# A minibinder against S-adenosylhomocysteine hydrolase

The starting design was a 93-residue minibinder that sat mainly against loops of S-adenosylhomocysteine hydrolase from Gammaproteobacteria.

Target: MAVKYKDSIEYKAIQRIKKMRSNVVLRQDLTDLGSYRQVSRVFKKLVDASKLIKIGSGIYAKAYFNEILNRPIIKGGFSQICTEVLDRKRIKWEYGTAIQEYNAGLTTQVPCRIVVKLKTRYRGNISYNKQKLRVEKGINAR

Starting binder: QNYIDANNMNLTLKQMTRLLLAAKDTPEARALKKMIAEEFDFDEDEIMKVVPLRDKKTGKVIMVVFITDDGEIFVLTMDENGKPISIRRIPPQ

Predicted structure:
Amino acid sequence: MAVKYKDSIEYKAIQRIKKMRSNVVLRQDLTDLGSYRQVSRVFKKLVDASKLIKIGSGIYAKAYFNEILNRPIIKGGFSQICTEVLDRKRIKWEYGTAIQEYNAGLTTQVPCRIVVKLKTRYRGNISYNKQKLRVEKGINAR
Amino acid sequence: QNYIDANNMNLTLKQMTRLLLAAKDTPEARALKKMIAEEFDFDEDEIMKVVPLRDKKTGKVIMVVFITDDGEIFVLTMDENGKPISIRRIPPQ
């Protein structure tokens, strides 16, 4: 009996991702659809098709075609993607000092790079092109 | 050349998108990329397109719209001496 495409892991993954409100897709969002290797192949296919962009280990962002740059780029902006990943992984964080000063009205200069302080341990890397999530030294975790 | 009224410097995302779509790689644009990279925490090659906007009355650049390689749009405001006085990130729709 031939497997219909609509029963495939790829199709199920695409439909799930389409319905997600988040622009972040974690490997764990698809692990119920198949074996580890099958899920890995689906992610590779979606990256090759420019539907997703890999930004870290098991961390993907939805992609869209940007008319100004004439290429696929991440959807929602890197700063928002970074904070969303931390939230999704249940990492406690706050904005870095410069962003806090801007939000408090102490400066008119919006920080151009995403910087956070971590309140819980996280050692993963999140990057896109030349941007990466930067971690400012904060209160030491206990 | 792009001009703006110094008394009404509010641009919509659609207006900024149109400006950036029409942006040209001129010596002025390249000089602005260098200035932006020096003044702010950017690498020069992160800055993809730059559009200066000039005061209709003086002809001096008073605003710069630019987009980075990750698609974020920024607006830079300049004083009468060409010095940056503010920069802001434009939120996506």
């Amino acid at each position: 009996m031939a497997v219909k495409y609509k029963d495939s892991i790829e199709y199920k993954a695409i439909q799930r991702i389409k319905k997600m409100r988040s622009n972040v897709v974690l490997r764990q969002d698809l692990t119920d659809l198949g074996s580890y290797r099958q899920v890995s192949r689906v992610f590779k296919k979606l990256v090759d098709a420019s539907k997703l962009i890999k930004i870290g280990s098991g961390i993907y962002a939805k992609a869209y075609f940007n008319e100004i740059l004439n290429r696929p780029i991440i959807k929602g902006g890197f700063s928002q993607i970074c904070t969303e990943v931390l939230d999704r992984k249940r990492i406690k964080w706050e904005y870095g000092t410069a962003i806090q000063e801007y939000n408090a009205g102490l400066t008119t200069q919006v920080p151009c790079r995403i910087v956070v302080k971590l309140k819980t341990r996280y050692r993963g890397n999140i990057s896109y092109n030349k941007q990466k999530l930067r971690v400012e030294k904060g209160i030491n975790a206990r | 050349q792009n001009y703006i009224d110094a008394n009404n410097m509010n641009l919509t995302l659609k207006q900024m998108t149109r400006l950036l779509l029409a942006a040209k790689d001129t010596p002025e644009a390249r000089a602005l990329k260098k200035m932006i990279a020096e003044e702010f925490d950017f690498d020069e090659d992160e800055i993809m397109k730059v559009v200066p906007l000039r005061d209709k009355k003086t002809g001096k650049v008073i605003m710069v719209v630019f987009i980075t390689d990750d698609g974020e749009i920024f607006v830079l405001t300049m004083d009468e001496n060409g010095k940056p006085i503010s920069i802001r990130r434009i939120p996506p729709q």

The binder's first helix and middle strands gathered around target I68 and L69. An acidic binder loop faced target R113, K130 and R134, while the binder's fifth strand ran along target Q109 to C112. All structures and shifts in binding were computed, and none was checked by experiment. Each trial modified the best design so far, called the template.

## The fifth strand and the acidic residues

Trial 1 changed R to H at position 89, where arginine hydrogen-bonded to the backbone of target P111 and C112. The result was a predicted loss. Histidine held no steady contact, probably because it lacked arginine's reach.

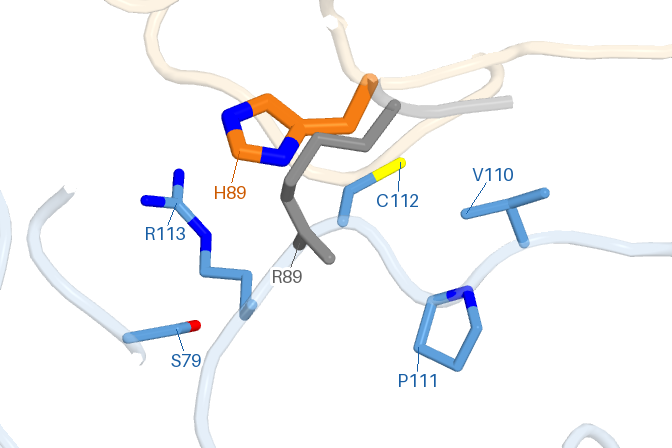
R to H at position 89 near target P111 and C112, with the old side chain gray, the new one orange and target residues blue. Each close-up shows one of several predicted models, with close polar atoms joined by dashes; the description keeps to bonds found in a majority of the models.

Trial 2 combined E to L at position 46, K to P at 49 and I to V at 85. Binder E46 had paired with target R113 and touched K130, while binder K49 and I85 hydrogen-bonded to target I68 and Q109, respectively. The variant was predicted to bind worse. Leucine still touched target K130, but those polar links disappeared, and any of them might have mattered.

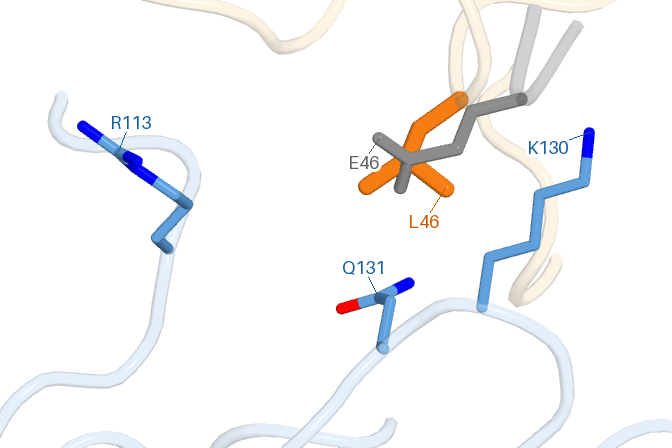
E to L at position 46, beside target R113 and K130.

Trial 3 changed E to K at position 72, a fourth-strand residue hydrogen-bonded to the backbone of target F78. This was expected to hurt. Lysine found no lasting partner, and links to target N129, K130 and R134 were lost elsewhere, suggesting that the charge reversal unsettled a wider area.

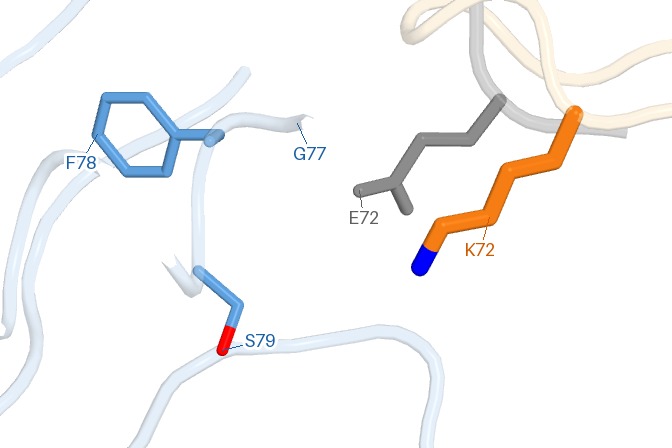
E to K at position 72, near target G77, F78 and S79.

## Around target I68

Trial 4 changed T to L at position 17, G to L at 71 and I to T at 85. The old residues had, respectively, rested on target I68, grazed L69 and I73, and hydrogen-bonded to Q109. A large loss was predicted, and the binder could not be placed reliably. Leucine may have crowded the glycine site, but no change was tested alone.

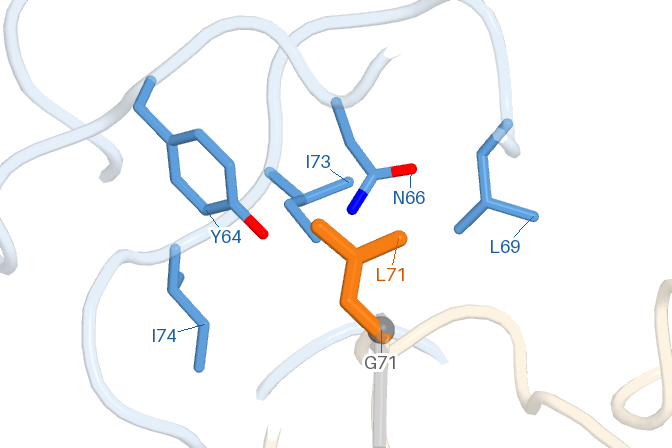
G to L at position 71, overlaid on the template's pose near target L69 and I73.

Trial 5 changed L to M at position 20, a first-helix residue lying against target I68. Predicted binding stayed about level, and the template was retained. Methionine made the same contact, so either hydrophobic side chain seemed adequate.

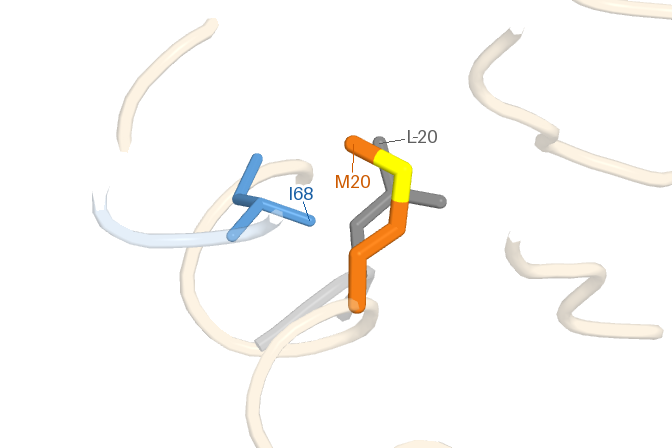
L to M at position 20, beside target I68.

## Along target T108 to R113

Trial 6 changed I to V at position 87, which touched target C112 and hydrogen-bonded through its backbone to target Q109 and V110. The modelled interface improved, and this became the template. Valine kept those bonds, rested on target V110 and added a backbone pairing with target T108. The smaller side chain, still well suited to a strand, may have let the backbones align more fully.

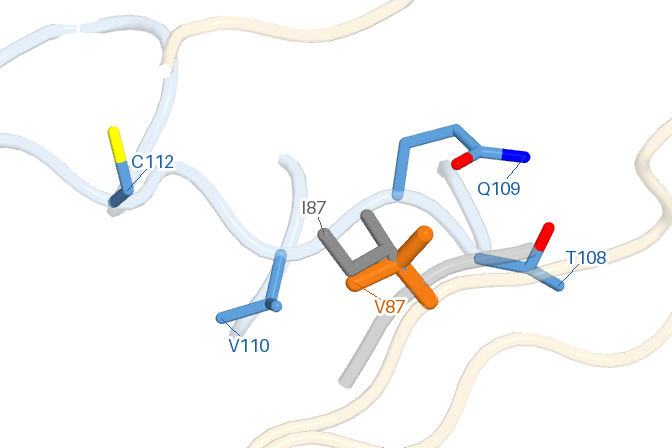
I to V at position 87, with target T108, Q109, V110 and C112.

Trial 7 changed D to E at position 41, which formed a salt bridge with target R113. No real difference was predicted, and the change was not kept. Glutamate only brushed that arginine, suggesting that the bridge contributed little.

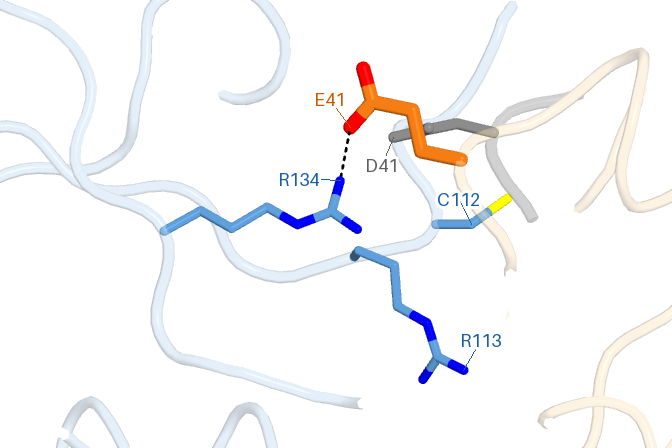
D to E at position 41, near target R113 and R134.

Trial 8 changed R to W at position 89, where arginine now lay on target V110 and bonded to the backbone of target P111. The variant was expected to be a much weaker binder. Tryptophan made no persistent contact, and binder D41 lost target R113. A rigid ring probably could not follow arginine's path.

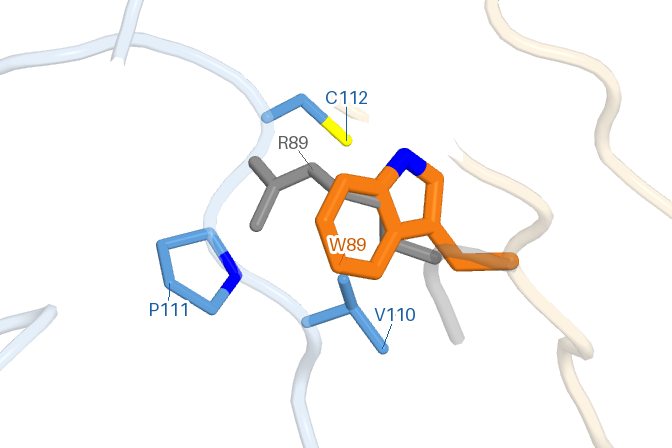
R to W at position 89, beside target V110, P111 and C112.

Trial 9 changed F to N at position 42, a loop residue touching target C112. Modelled binding was essentially unchanged, so the template stood. Asparagine touched the same cysteine, implying that the phenyl ring was dispensable.

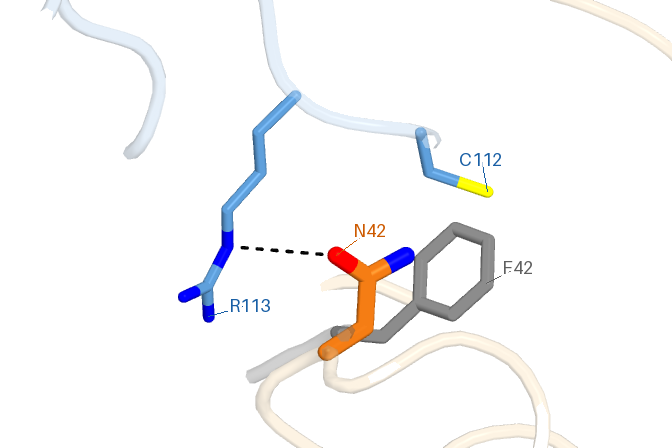
F to N at position 42, near target C112 and R113.

## The fifth strand and its preceding loop

Trial 10 changed P to I at position 84, a loop site with no regular target contact. It brought a predicted gain and was carried forward. Isoleucine also stayed off the target, so direct contacts did not explain the result. Elsewhere, binder F40 shifted from target Q109 to V110 and binder P92 met target I73, perhaps because removing proline let the backbone resettle.

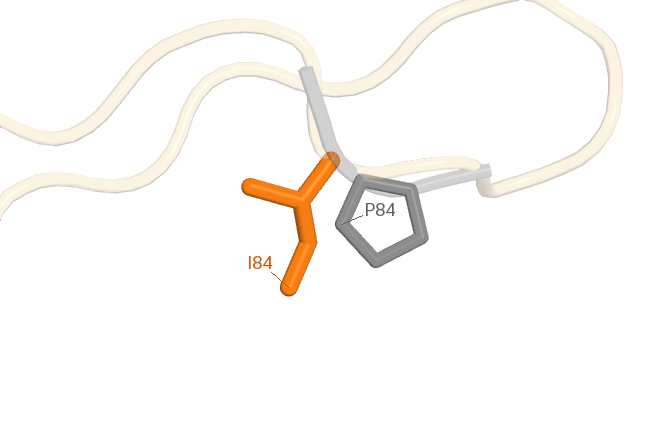
P to I at position 84, with the earlier binder overlaid on the variant's pose and no target residue close enough to draw.

Trial 11 changed R to L at position 89, which still engaged target V110 and P111. The modelled interface deteriorated sharply. Leucine held neither contact, suggesting that hydrophobicity could not replace a long side chain with a polar tip.

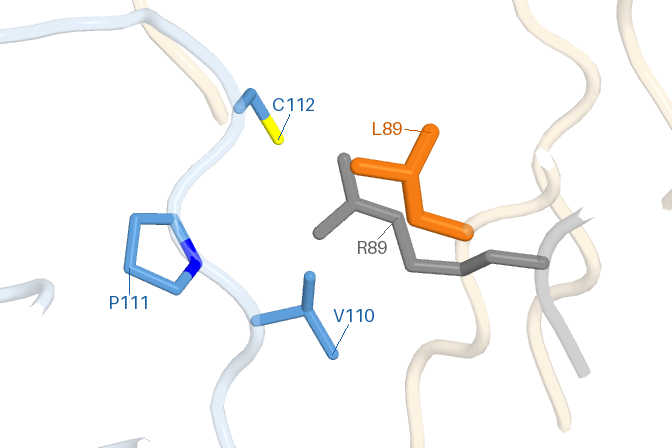
R to L at position 89, near target V110 and P111.

Trial 12 changed R to Y at position 89, starting from the same contacts. Again, a large loss was predicted. Tyrosine found no stable partner, and binder F40 and P92 lost contacts too. Its hydroxyl could donate a hydrogen bond, but the ring presumably positioned it poorly.

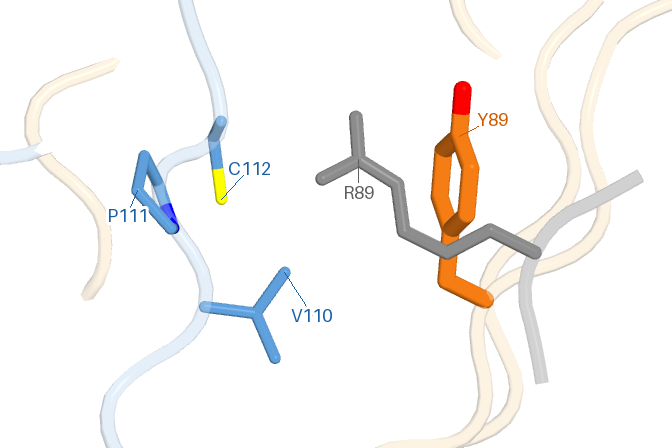
R to Y at position 89, with target V110, P111 and C112.

## The second helix, loops and chain end

Trial 13 changed F to K at position 40, a second-helix residue nestled against target V110 and C112. This was expected to hurt badly, and no dependable binding arrangement emerged. The likely cause was putting a charge where a ring had covered a nonpolar patch.

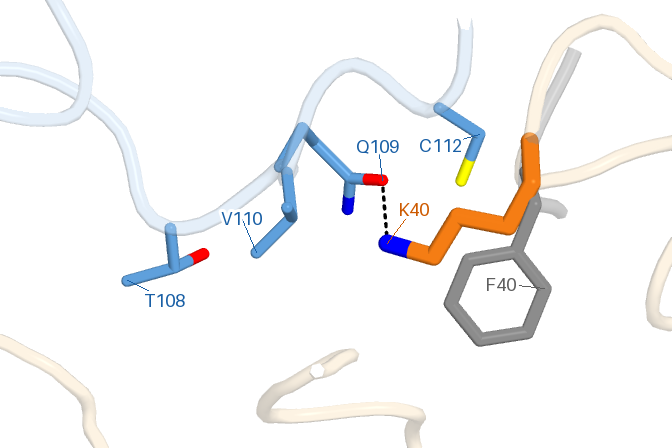
F to K at position 40, near target V110 and C112.

Trial 14 changed F to L at position 40, E to D at 46 and D to E at 70. Binder F40 had covered target V110 and C112, binder E46 paired with target R113, and binder D70 contacted target G77, F78 and Q131. The variant was predicted to bind far worse. Leucine only skimmed target V110, aspartate paired with target K130, and glutamate retained only target Q131. Conservative changes apparently spoiled the fit, though their shares could not be separated.

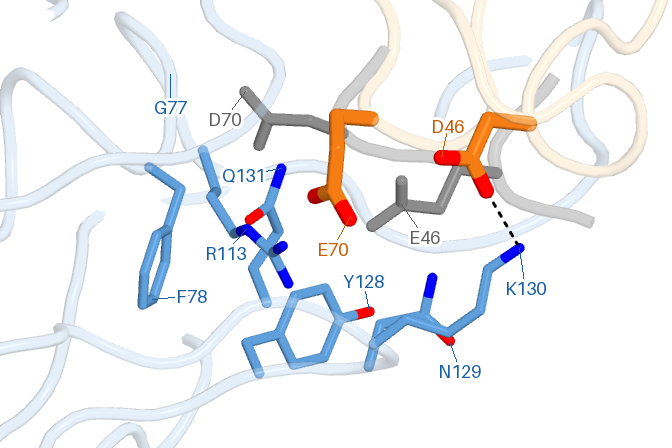
D to E at position 70 and E to D at 46, with target F78, R113, K130 and Q131.

Trial 15 changed L to N at position 20, E to K at 46 and Q to P at 93, whose respective target partners were I68, R113 and Y64. The predicted loss was large, and the binder's placement became uncertain. Polar asparagine beside hydrophobic target I68 was one plausible cause, though the other changes could have contributed.

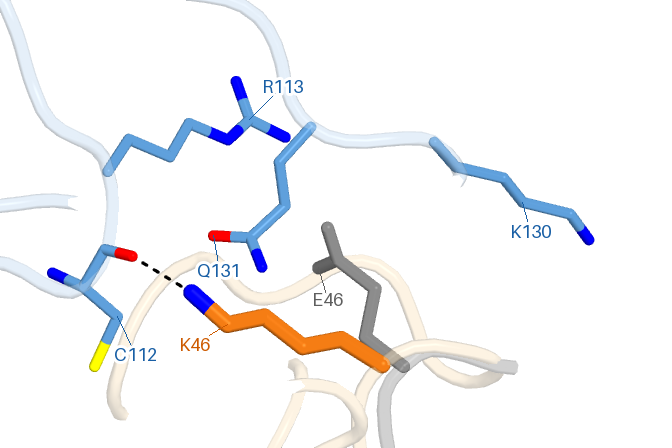
E to K at position 46, near target C112, R113 and K130.

Trial 16 changed F to W at position 42, E to K at 46 and T to A at 68. The old residues had, respectively, touched target C112, paired with R113 and grazed L69. The variant was expected to be a stronger binder and became the template. Tryptophan covered target V110 and C112 and hydrogen-bonded to the V110 backbone, lysine leaned on target C112, and alanine still hardly reached target L69. Tryptophan's broad ring and NH donor plausibly suited this patch, but the gain belonged to the three changes together.

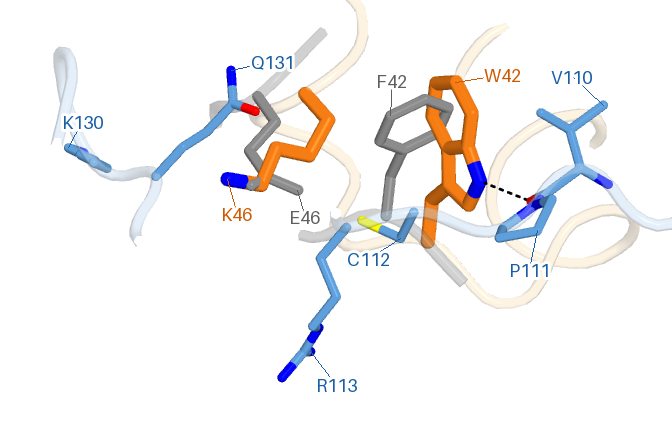
F to W at position 42 and E to K at 46, with target V110, C112 and R113.

## Around target V110

Trial 17 changed R to Y at position 89, where arginine now rested against target Y102 and V110. Weaker binding was predicted. Tyrosine kept neither contact. Since this template lacked arginine's earlier hydrogen bonds, its shape and flexibility probably mattered too.

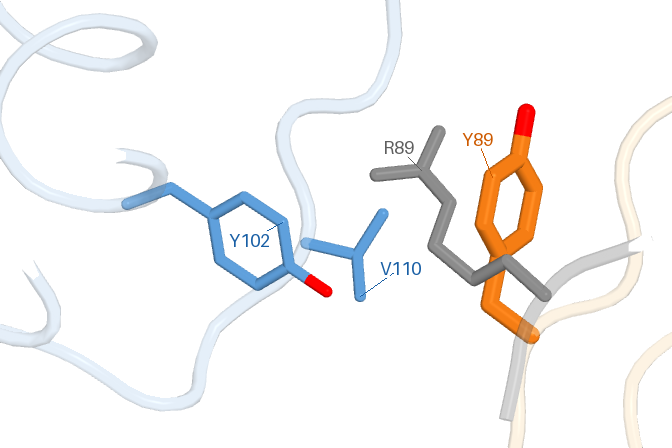
R to Y at position 89, beside target Y102 and V110.

Trial 18 changed F to K at position 40, W to F at 42 and K to E at 46, residues that together covered target V110 and C112. Computed binding fell steeply, leaving no trustworthy placement. Two changes restored earlier residues, while lysine at 40 had produced a large predicted loss alone, making it the likeliest main cause.

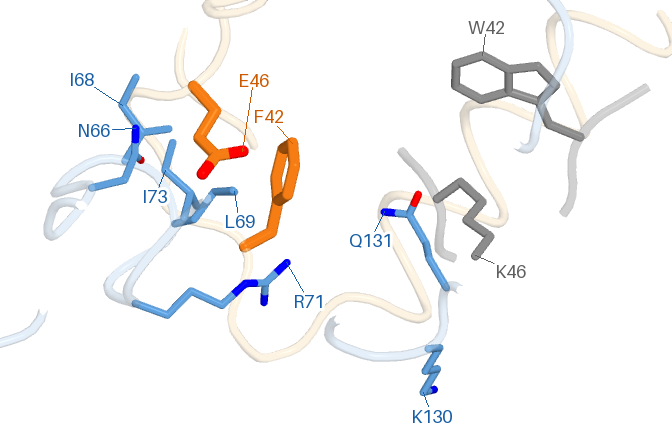
W to F at position 42 and K to E at 46, overlaid on the template's pose, with target I68, L69, K130 and Q131.

Trial 19 changed S to A at position 86, a fifth-strand residue then without a consistent target contact. The prediction was about the same, and the template stayed. Alanine also found no partner, suggesting that the hydroxyl added little.

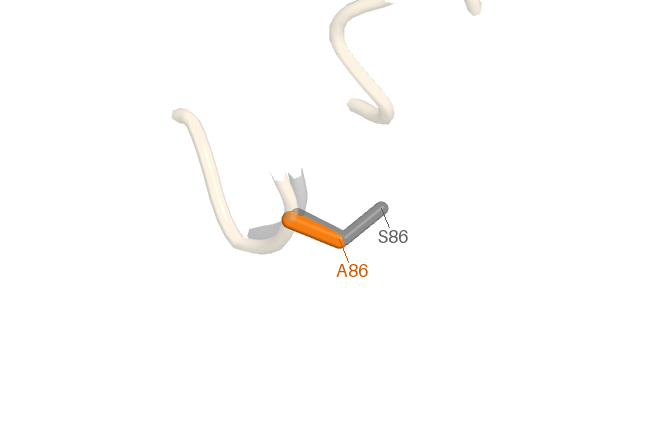
S to A at position 86, with no target residue close enough to draw.

## What this target wants

The best design came from trial 16 and was predicted to bind far better than the start, with a confidently modelled interface. It carried F to W at position 42, E to K at 46, T to A at 68, P to I at 84 and I to V at 87.

Final binder: QNYIDANNMNLTLKQMTRLLLAAKDTPEARALKKMIAEEFDWDEDKIMKVVPLRDKKTGKVIMVVFIADDGEIFVLTMDENGKIISVRRIPPQ

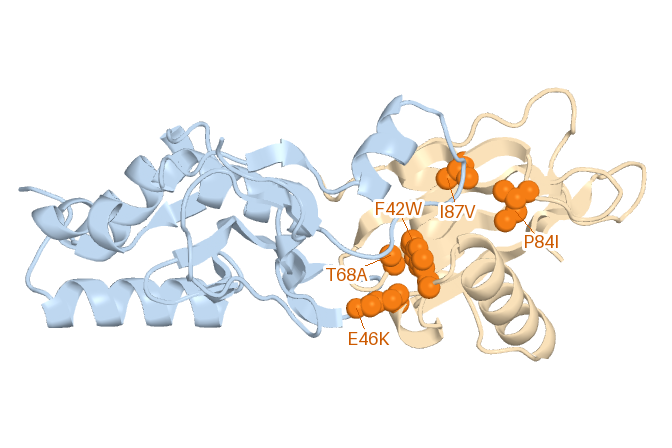
The final complex, with the target pale blue, the binder pale orange and side chains that differ from the start as orange spheres.

The predictions favored covering two largely nonpolar patches. Around target I68 and L69, they retained binder T17 and the hydrophobic L20, L21, M48 and I67, with methionine tolerated at 20. Around target V110 and C112, they favored an aromatic ring at binder position 40, a long, flexible arginine at 89, and W42 together with K46 and A68. Valine at 87 and isoleucine at 84 were each expected to help, possibly through backbone positioning. Binder P92 and Q93 added backbone hydrogen bonds to target G76 and Y64.

The predictions argued against lysine at binder positions 40 and 72, and against rings or leucine at 89. None of the starting salt bridges remained in the final model, which favored close packing and hydrogen bonds over matching the target's positive charges.